# Shaping an antibody interface against ABC-three component system middle component 7

The starting design is an antibody Fv with no reliably predicted position on its target, ABC-three component system middle component 7 from Streptococcaceae. All structures and outcomes here come from computation, not experiment.

Target sequence: MKLPSKLISYNESIFPKALSIIELINNGTNKVIEVYIKSNMESTDFIDALCFLFAINKIQLNEDGVLKNVN

Starting design: VH: EVQLQQSGAELVKPGASVKLSCTASGFSITDYNIHWVKQRPEQGLEWIGRISLKIRSIKYDPKFQGKATITADTSSNSAYLQLSSLTSEDTAVYYCSRMQYYDEDDYWGQGTLVTVSA VL: DIQMTQSPSSLSASLGGKVTITCKASQDIYNDLAWYQHKPGKGPRLLIHYASTLQPGIPSRFSGSGSGRDYSFSISNLEPEDIATYYCLQYYSPSTFGGGTKLEIK

In silico complex, binder last:
């Protein structure tokens, strides 16, 4: 989970990034590679958001690279 | 048809500020990132930064932190680049772009020449 | 930040020949690398993304390869329209152009 700190500006919240991923999954884009491509995020931002979503148990990833919105 | 239309050439004095515009047609700037790139003939291309309205994020190359300010106006479907405290090193062509790092085509504006002259 | 070292800064080659340009990143960038062509008076043109994937409509005589920190770009069967400056761009975090390579055809 990415928490705000003195080194991270308030404009770099993890929440809008995470919501963008959830929106893509809910709209039918669920292969992780396709979600990354359509998110139009730099890799480090995408990874941070994905890890945040895993940490709060909002998504799961199967063996075929398919993300699922859970809970 | 996707297009990015940039504002006209600027001739400005050292120490002043300038604000360049980039108007999108054929897509919404709420759905795609807009990037700004500086091009000087002898120094090549430099990435300045980008704005993502979708994820509410603006990023800059550290070289341009404090020099460049990127903003957007959804009502005019436009992005802007403001350059402050201009020096001769800011003389360049500035491009806006809808860069896609993957399978969609890039689209680039025509470029705006900024000339900083005393 | 991630620095990109592009070599050589300029090249001269014959029509029909082959050239290779390299970019080295200051850290691993996991194939988040694009190659651009830039001609005077025009905006840059994306040729290759993800180190080796050609954009639609780009001739197969353009190619890219590499991994980790070390990436290469090649043009085979050089044509007059290939006269341009070529740039790599890393987009792993956030984005950085290489210094560019001016290509001339003698």
């Amino acid at each position: 989970m990415k928490l705000p700190s003195k080194l991270i500006s308030y404009n770099e919240s993890i929440f809008p990034k995470a919501l963008s991923i959830i929106e893509l999954i809910n709209n039918g884009t669920n292969k992780v590679i396709e979600v990354y491509i359509k998110s139009n995020m730099e890799s480090t931002d995408f990874i941070d958001a994905l890890c945040f979503l895993f940490a709060i148990n909002k998504i799961q990833l199967n063996e075929d690279g398919v993300l699922k919105n859970v809970n | 048809e996707v297009q990015l239309q940039q504002s006209g050439a600027e001739l400005v004095k050292p120490g002043a500020s300038v604000k360049l515009s980039c108007t999108a047609s054929g897509f919404s700037i709420t759905d795609y990132n807009i990037h700004w790139v500086k091009q000087r003939p002898e120094q090549g291309l430099e990435w300045i930064g980008r704005i993502s309205l979708k994820i509410r994020s603006i990023k800059y190359d550290p070289k341009f932190q404090g020099k460049a300010t990127i903003t957007a106006d959804t009502s005019s479907n436009s992005a802007y680049l403001q350059l402050s405290s201009l020096t001769s090193e800011d003389t360049a062509v500035y491009y806006c772009s809808r860069m896609q790092y993957y399978d969609e085509d890039d689209y680039w504006g025509q470029g705006t020449l900024v000339t900083v002259s005393a | 930040d991630i620095q990109m070292t592009q070599s050589p800064s300029s090249l001269s080659a014959s029509l029909g020949g082959k050239v290779t340009i390299t970019c080295k990143a200051s850290q691993d960038i996991y194939n988040d690398l694009a190659w651009y062509q830039h001609k005077p008076g025009k905006g840059p043109r994306l040729l290759i993304h993800y180190a080796s994937t050609l954009q639609p409509g780009i001739p197969s005589r353009f190619s890219g390869s590499g991994s980790g920190r070390d990436y290469s770009f090649s043009i085979s069967n050089l044509e007059p329209e290939d006269i341009a400056t070529y740039y790599c761009l890393q987009y792993y975090s956030p984005s950085t152009f290489g210094g560019g390579t001016k290509l001339e055809i003698k």

Numbering runs sequentially along each chain, without a standard antibody scheme.

## Trial 1

Heavy M99D adds an acid to CDR-H3, and light D32L removes one from CDR-L1. Neither original residue has an assignable contact. I'd call the pair a predicted loser for binding. The variant also lacks a dependable pose, so contacts offer no explanation. The starting design stays.

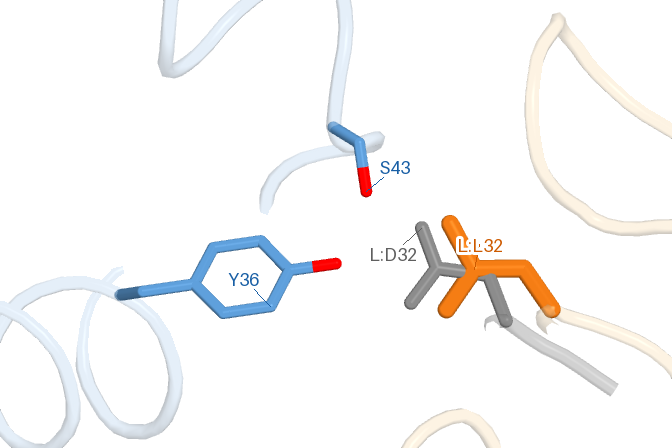
Light D32L with target Y36 and S43, showing the old side chain in gray, the new in orange and target residues in blue. Only one of the repeated predictions is pictured each time, with dashes for its possible hydrogen bonds; the discussion ignores those that don't recur across predictions.

## Trial 2

Heavy R56Q/Q100S removes a charge from CDR-H2 and shortens a CDR-H3 side chain, again without known partners. In summary, the predicted change is neutral. Placement remains uncertain, and neither replacement is kept.

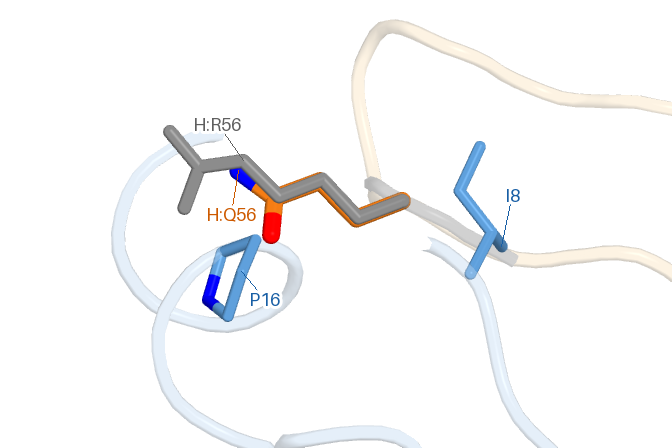
Heavy R56Q with target I8 and P16, the old binder overlaid on the new pose.

## Trial 3

Heavy R56Q/Y102K and light Y92R neutralize an arginine and turn tyrosines in CDR-H3 and CDR-L3 into basic residues. The old side chains have no defined contacts. According to the prediction, the binder becomes far better at holding the target.

A credible pose emerges. Heavy Q56 packs against target P16, heavy K102 grazes target I37, K38 and N40, and light R92 hydrogen-bonds to target S43. Flexible polar side chains may suit this surface better than rings, though no replacement is isolated. All three carry forward.

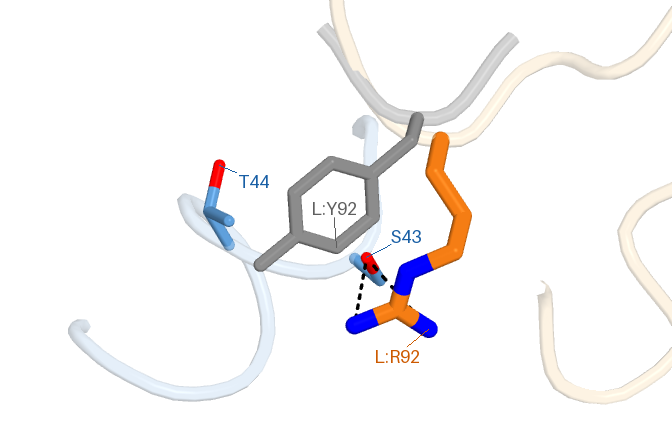
Light Y92R with target S43 and T44.

## Trial 4

Heavy R50M/I55T alters CDR-H2, where R50 forms salt bridges with target E42 and D45, and I55 packs against target K17 and M41. I'd call this a heavy loser for predicted binding. The pose becomes unreliable, plausibly because methionine cannot pair with acids and threonine offers less packing surface. Both are discarded.

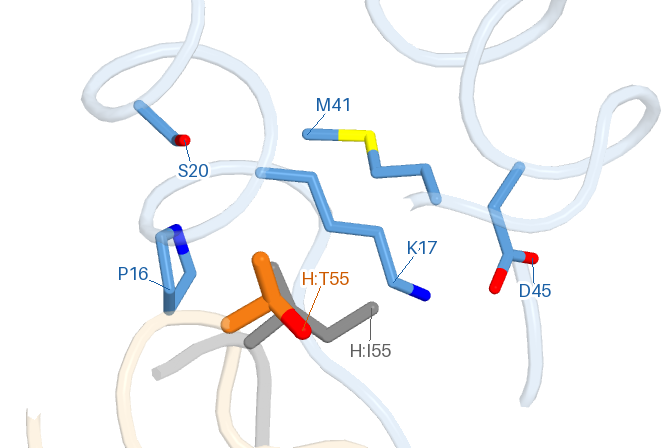
Heavy I55T with target P16, K17, S20, M41 and D45.

## Trial 5

Heavy I55L/Q56L/S57R changes consecutive CDR-H2 residues. I55 rests on target K17 and M41, Q56 rests on target P16, and S57 packs against and hydrogen-bonds to target E12. The computed result is a large setback, with no trustworthy pose. Arginine may be too bulky for the serine's place, but the leucines could also contribute. Trial 3 remains the best design so far.

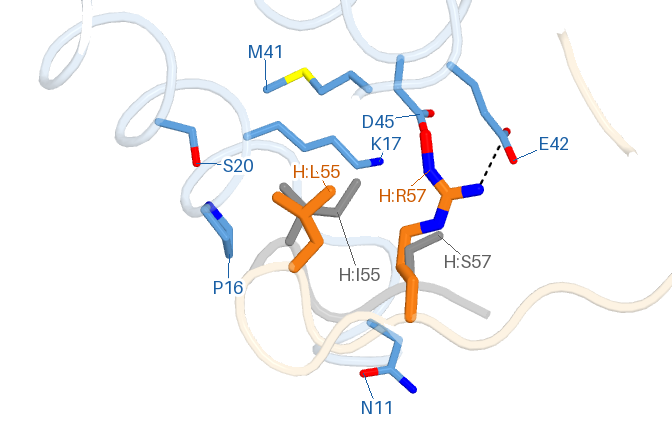
Heavy I55L/S57R with target N11, P16, K17, S20, M41, E42 and D45.

## Trial 6

Light D32E lengthens an acidic CDR-L1 side chain that hydrogen-bonds to target Y36. The prediction makes this binder better at holding the target.

Light E32 bonds to both target Y36 and S43, the pose shifts, and heavy K102 gains a hydrogen bond to target N40. The extra methylene probably lets the carboxylate reach both hydroxyls, which the leucine of trial 1 could not bond to. The replacement is kept.

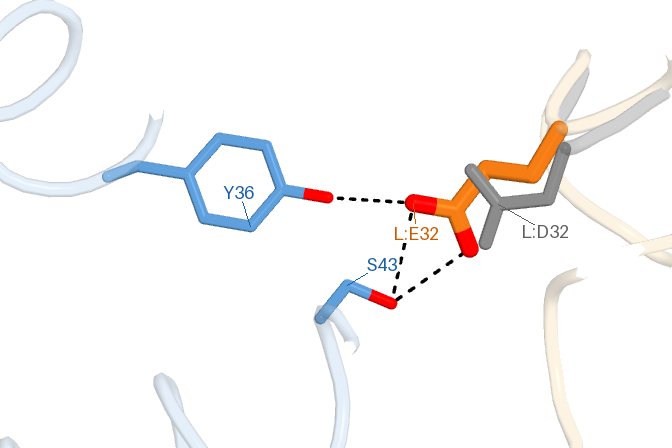
Light D32E with target Y36 and S43, the old binder overlaid on the new pose.

## Trial 7

In heavy N33F/I58K, the CDR-H1 asparagine being replaced hydrogen-bonds to the backbone of target N40, while the CDR-H2 isoleucine only brushes target E12. I'd call the pair neutral for predicted binding.

Heavy F33 packs against target N40 and M41, the backbone of heavy K58 bonds to target E12, and heavy K54 gains a salt bridge with target E23. However, the bonds from heavy D31 to target N40 and from light E32 to target S43 disappear. Gains and losses seem to cancel, and neither replacement is kept.

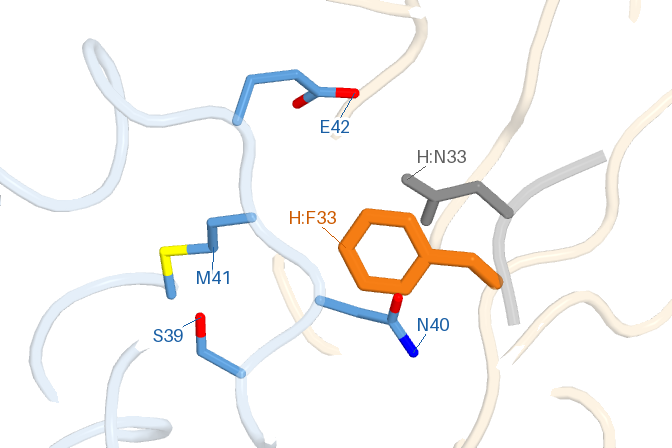
Heavy N33F with target S39, N40, M41 and E42.

## Trial 8

Heavy D31L/R50H/K59N replaces three charged residues. D31 bonds through its backbone to target N40, R50 pairs with target E42 and D45, and K59 also pairs with target D45. In summary, a major setback is predicted. No convincing pose survives, probably because histidine and asparagine lack the reach and full charge that the acidic patch favors. The set is dropped.

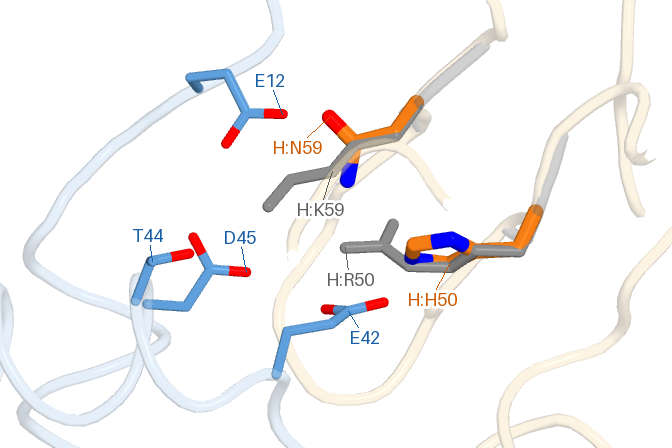
Heavy R50H/K59N with target E12, E42, T44 and D45, the variant overlaid on the earlier pose.

## Trial 9

Heavy R50S/S57L/K59S puts serines in place of the same salt-bridging residues and replaces S57, which hydrogen-bonds to target E12. According to the prediction, the binder holds the target far worse. Its placement is again uncertain, consistent with a need for positive charge, although leucine at heavy 57 may add to the damage. Trial 6 remains the best design so far.

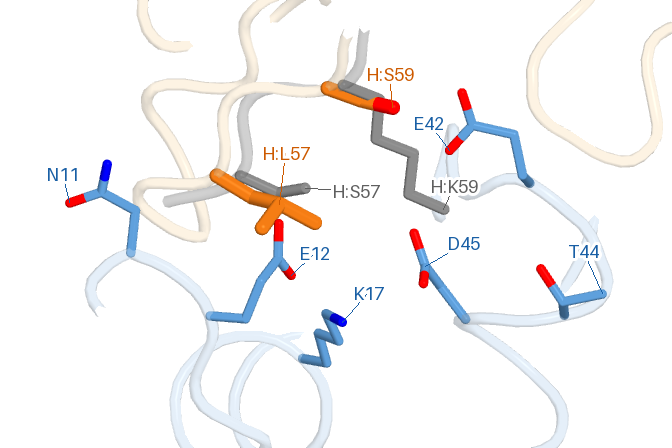
Heavy S57L/K59S with target N11, E12, K17, E42, T44 and D45.

## Trial 10

Heavy K54Q/I55N/Q56L rearranges the polarity of CDR-H2. K54 skims target P16 and S20, I55 packs against target K17 and M41, and Q56 lies on target P16. I'd call this set a predicted winner for binding.

Heavy Q54 hydrogen-bonds to target N40 and the K38 backbone, and packs against S39. Heavy N55 bonds to target S20 and the S39 backbone while still touching M41. Heavy L56 covers target P16. Amides can both donate and accept hydrogen bonds, which likely suits this exposed backbone, while leucine suits the nonpolar proline ring. All three carry forward.

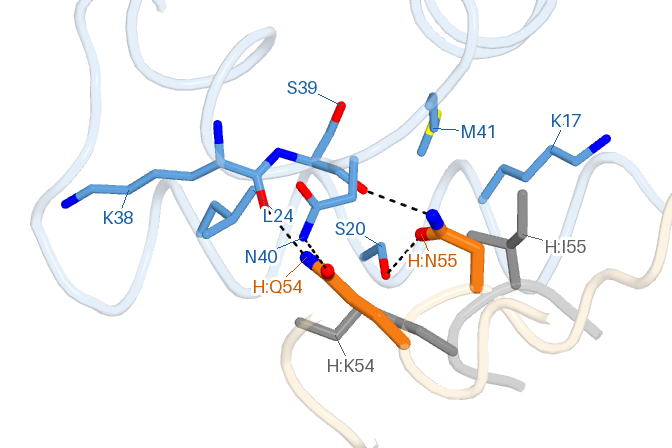
Heavy K54Q/I55N with target K17, S20, L24, K38, S39, N40 and M41.

## Trial 11

Heavy S57T adds a methyl group to a serine that now makes only glancing contact with target K17. The modelled outcome is a large setback.

Heavy T57 packs against target K17, but heavy N55 loses its bond to target S20 and heavy L56 leaves target P16. The branched side chain apparently displaces its neighbors. Serine stays.

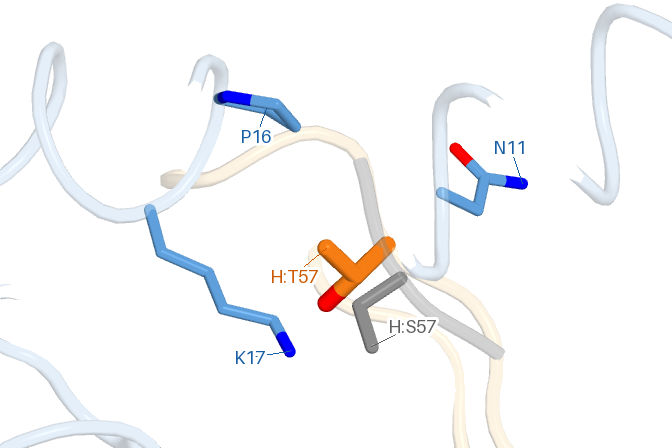
Heavy S57T with target N11, P16 and K17.

## Trial 12

Heavy N55I/K102Y restores two starting residues. N55 bonds to target S20 and the S39 backbone and touches M41. K102 packs against target I37 and bonds to its backbone and to N40. The prediction leaves the binder far worse at holding the target.

The pose shifts, with heavy I55 packing against target K17 and M41, and heavy Y102 against target I37. Packing seems a poor exchange for the lost hydrogen bonds. Both are rejected.

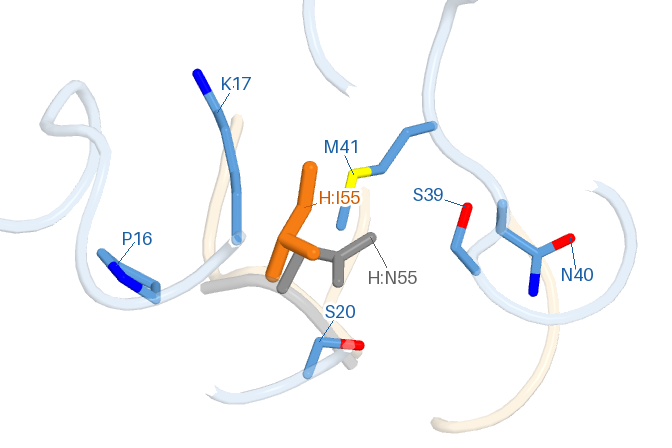
Heavy N55I with target P16, K17, S20, S39, N40 and M41.

## Trial 13

Heavy N55I now accompanies light Y91F in CDR-L3. The asparagine has the contacts just described, and the tyrosine lightly touches target E42. I'd call the pair a loser for predicted binding.

Light F91 keeps that faint contact, while heavy I55 again trades hydrogen bonds for packing. As the pose shifts, heavy Q54 loses its bond to target K38, and heavy K102 swaps target I37 and N40 for the Y36 and M41 backbones. The smaller loss than in trial 12 suggests that this lysine helps. Neither replacement is kept.

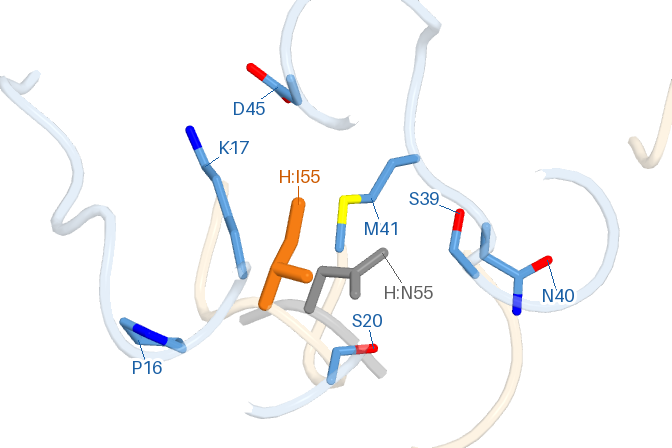
Heavy N55I with target P16, K17, S20, S39, N40, M41 and D45.

## Trial 14

Heavy S57K places a long, positive side chain where serine grazes target K17. In summary, the predicted setback is large, and the pose is no longer dependable. Repulsion from target K17 may contribute, but limited room better fits the results with threonine, leucine and arginine too. Trial 10 remains the best design so far.

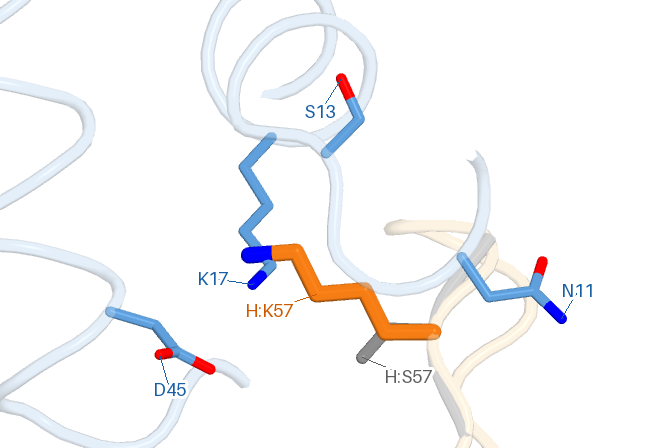
Heavy S57K with target N11, S13, K17 and D45, the variant overlaid on the earlier pose.

## Trial 15

Heavy Y32H replaces a CDR-H1 tyrosine that brushes target N40, and light P94I replaces a CDR-L3 proline with no persistent target contact. According to the prediction, the binder becomes better at holding the target.

Direct contacts at both positions are unchanged. Elsewhere, heavy Q54 gains a bond to the target S39 backbone, and light S93 packs against and bonds to target T44. The effect looks indirect, perhaps because removing proline lets CDR-L3 adjust, but the replacements cannot be separated. Both are kept.

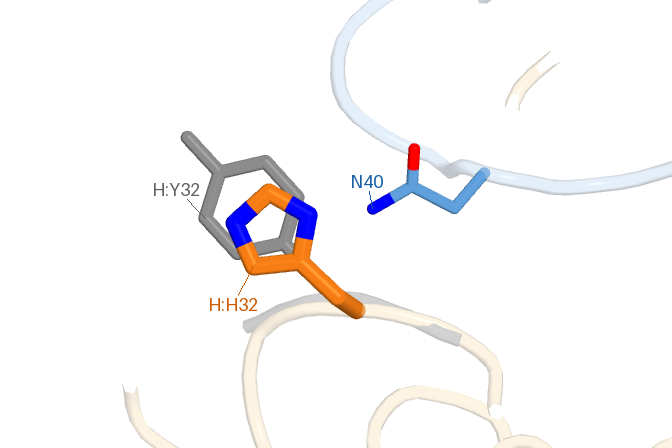
Heavy Y32H with target N40.

## What the target wants

Trial 15 gives the best design overall, with a confidently modelled interface and far better predicted binding than the start. It carries heavy Y32H/K54Q/I55N/R56L/Y102K and light D32E/Y92R/P94I.

Final design: VH: EVQLQQSGAELVKPGASVKLSCTASGFSITDHNIHWVKQRPEQGLEWIGRISLQNLSIKYDPKFQGKATITADTSSNSAYLQLSSLTSEDTAVYYCSRMQYKDEDDYWGQGTLVTVSA VL: DIQMTQSPSSLSASLGGKVTITCKASQDIYNELAWYQHKPGKGPRLLIHYASTLQPGIPSRFSGSGSGRDYSFSISNLEPEDIATYYCLQYRSISTFGGGTKLEIK

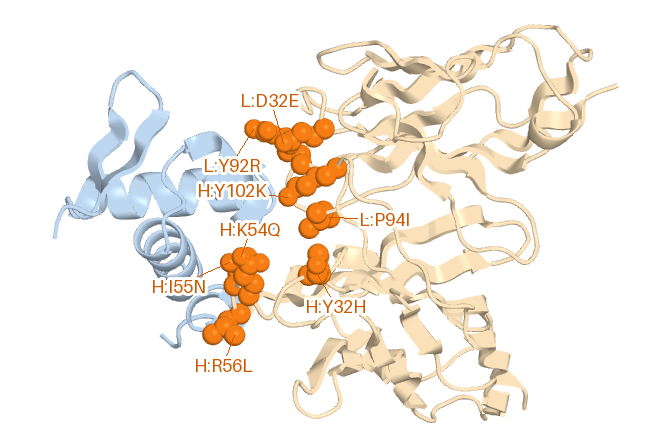
The final complex, with the target pale blue, the binder pale orange and side chains that differ from the start as orange spheres.

The predictions favor long, basic side chains at heavy 50 and 59, facing target E42 and D45. Target S20 and the I37–N40 stretch favor hydrogen-bonding partners: amides at heavy 54 and 55 and lysine at heavy 102, supported by heavy N33 and the heavy D31 backbone. At the edge, heavy L56 and I58 pack against target P16 and N11. Target S43 and T44 suit the polar light E32, R92 and S93, with glutamate preferred over aspartate at light 32.

The predictions argue against enlarging heavy S57, even to threonine. They also disfavor removing the basic residues opposite the acidic patch or trading the hydrogen bonds of heavy N55 and K102 for packing, although those replacements were tested only in combinations.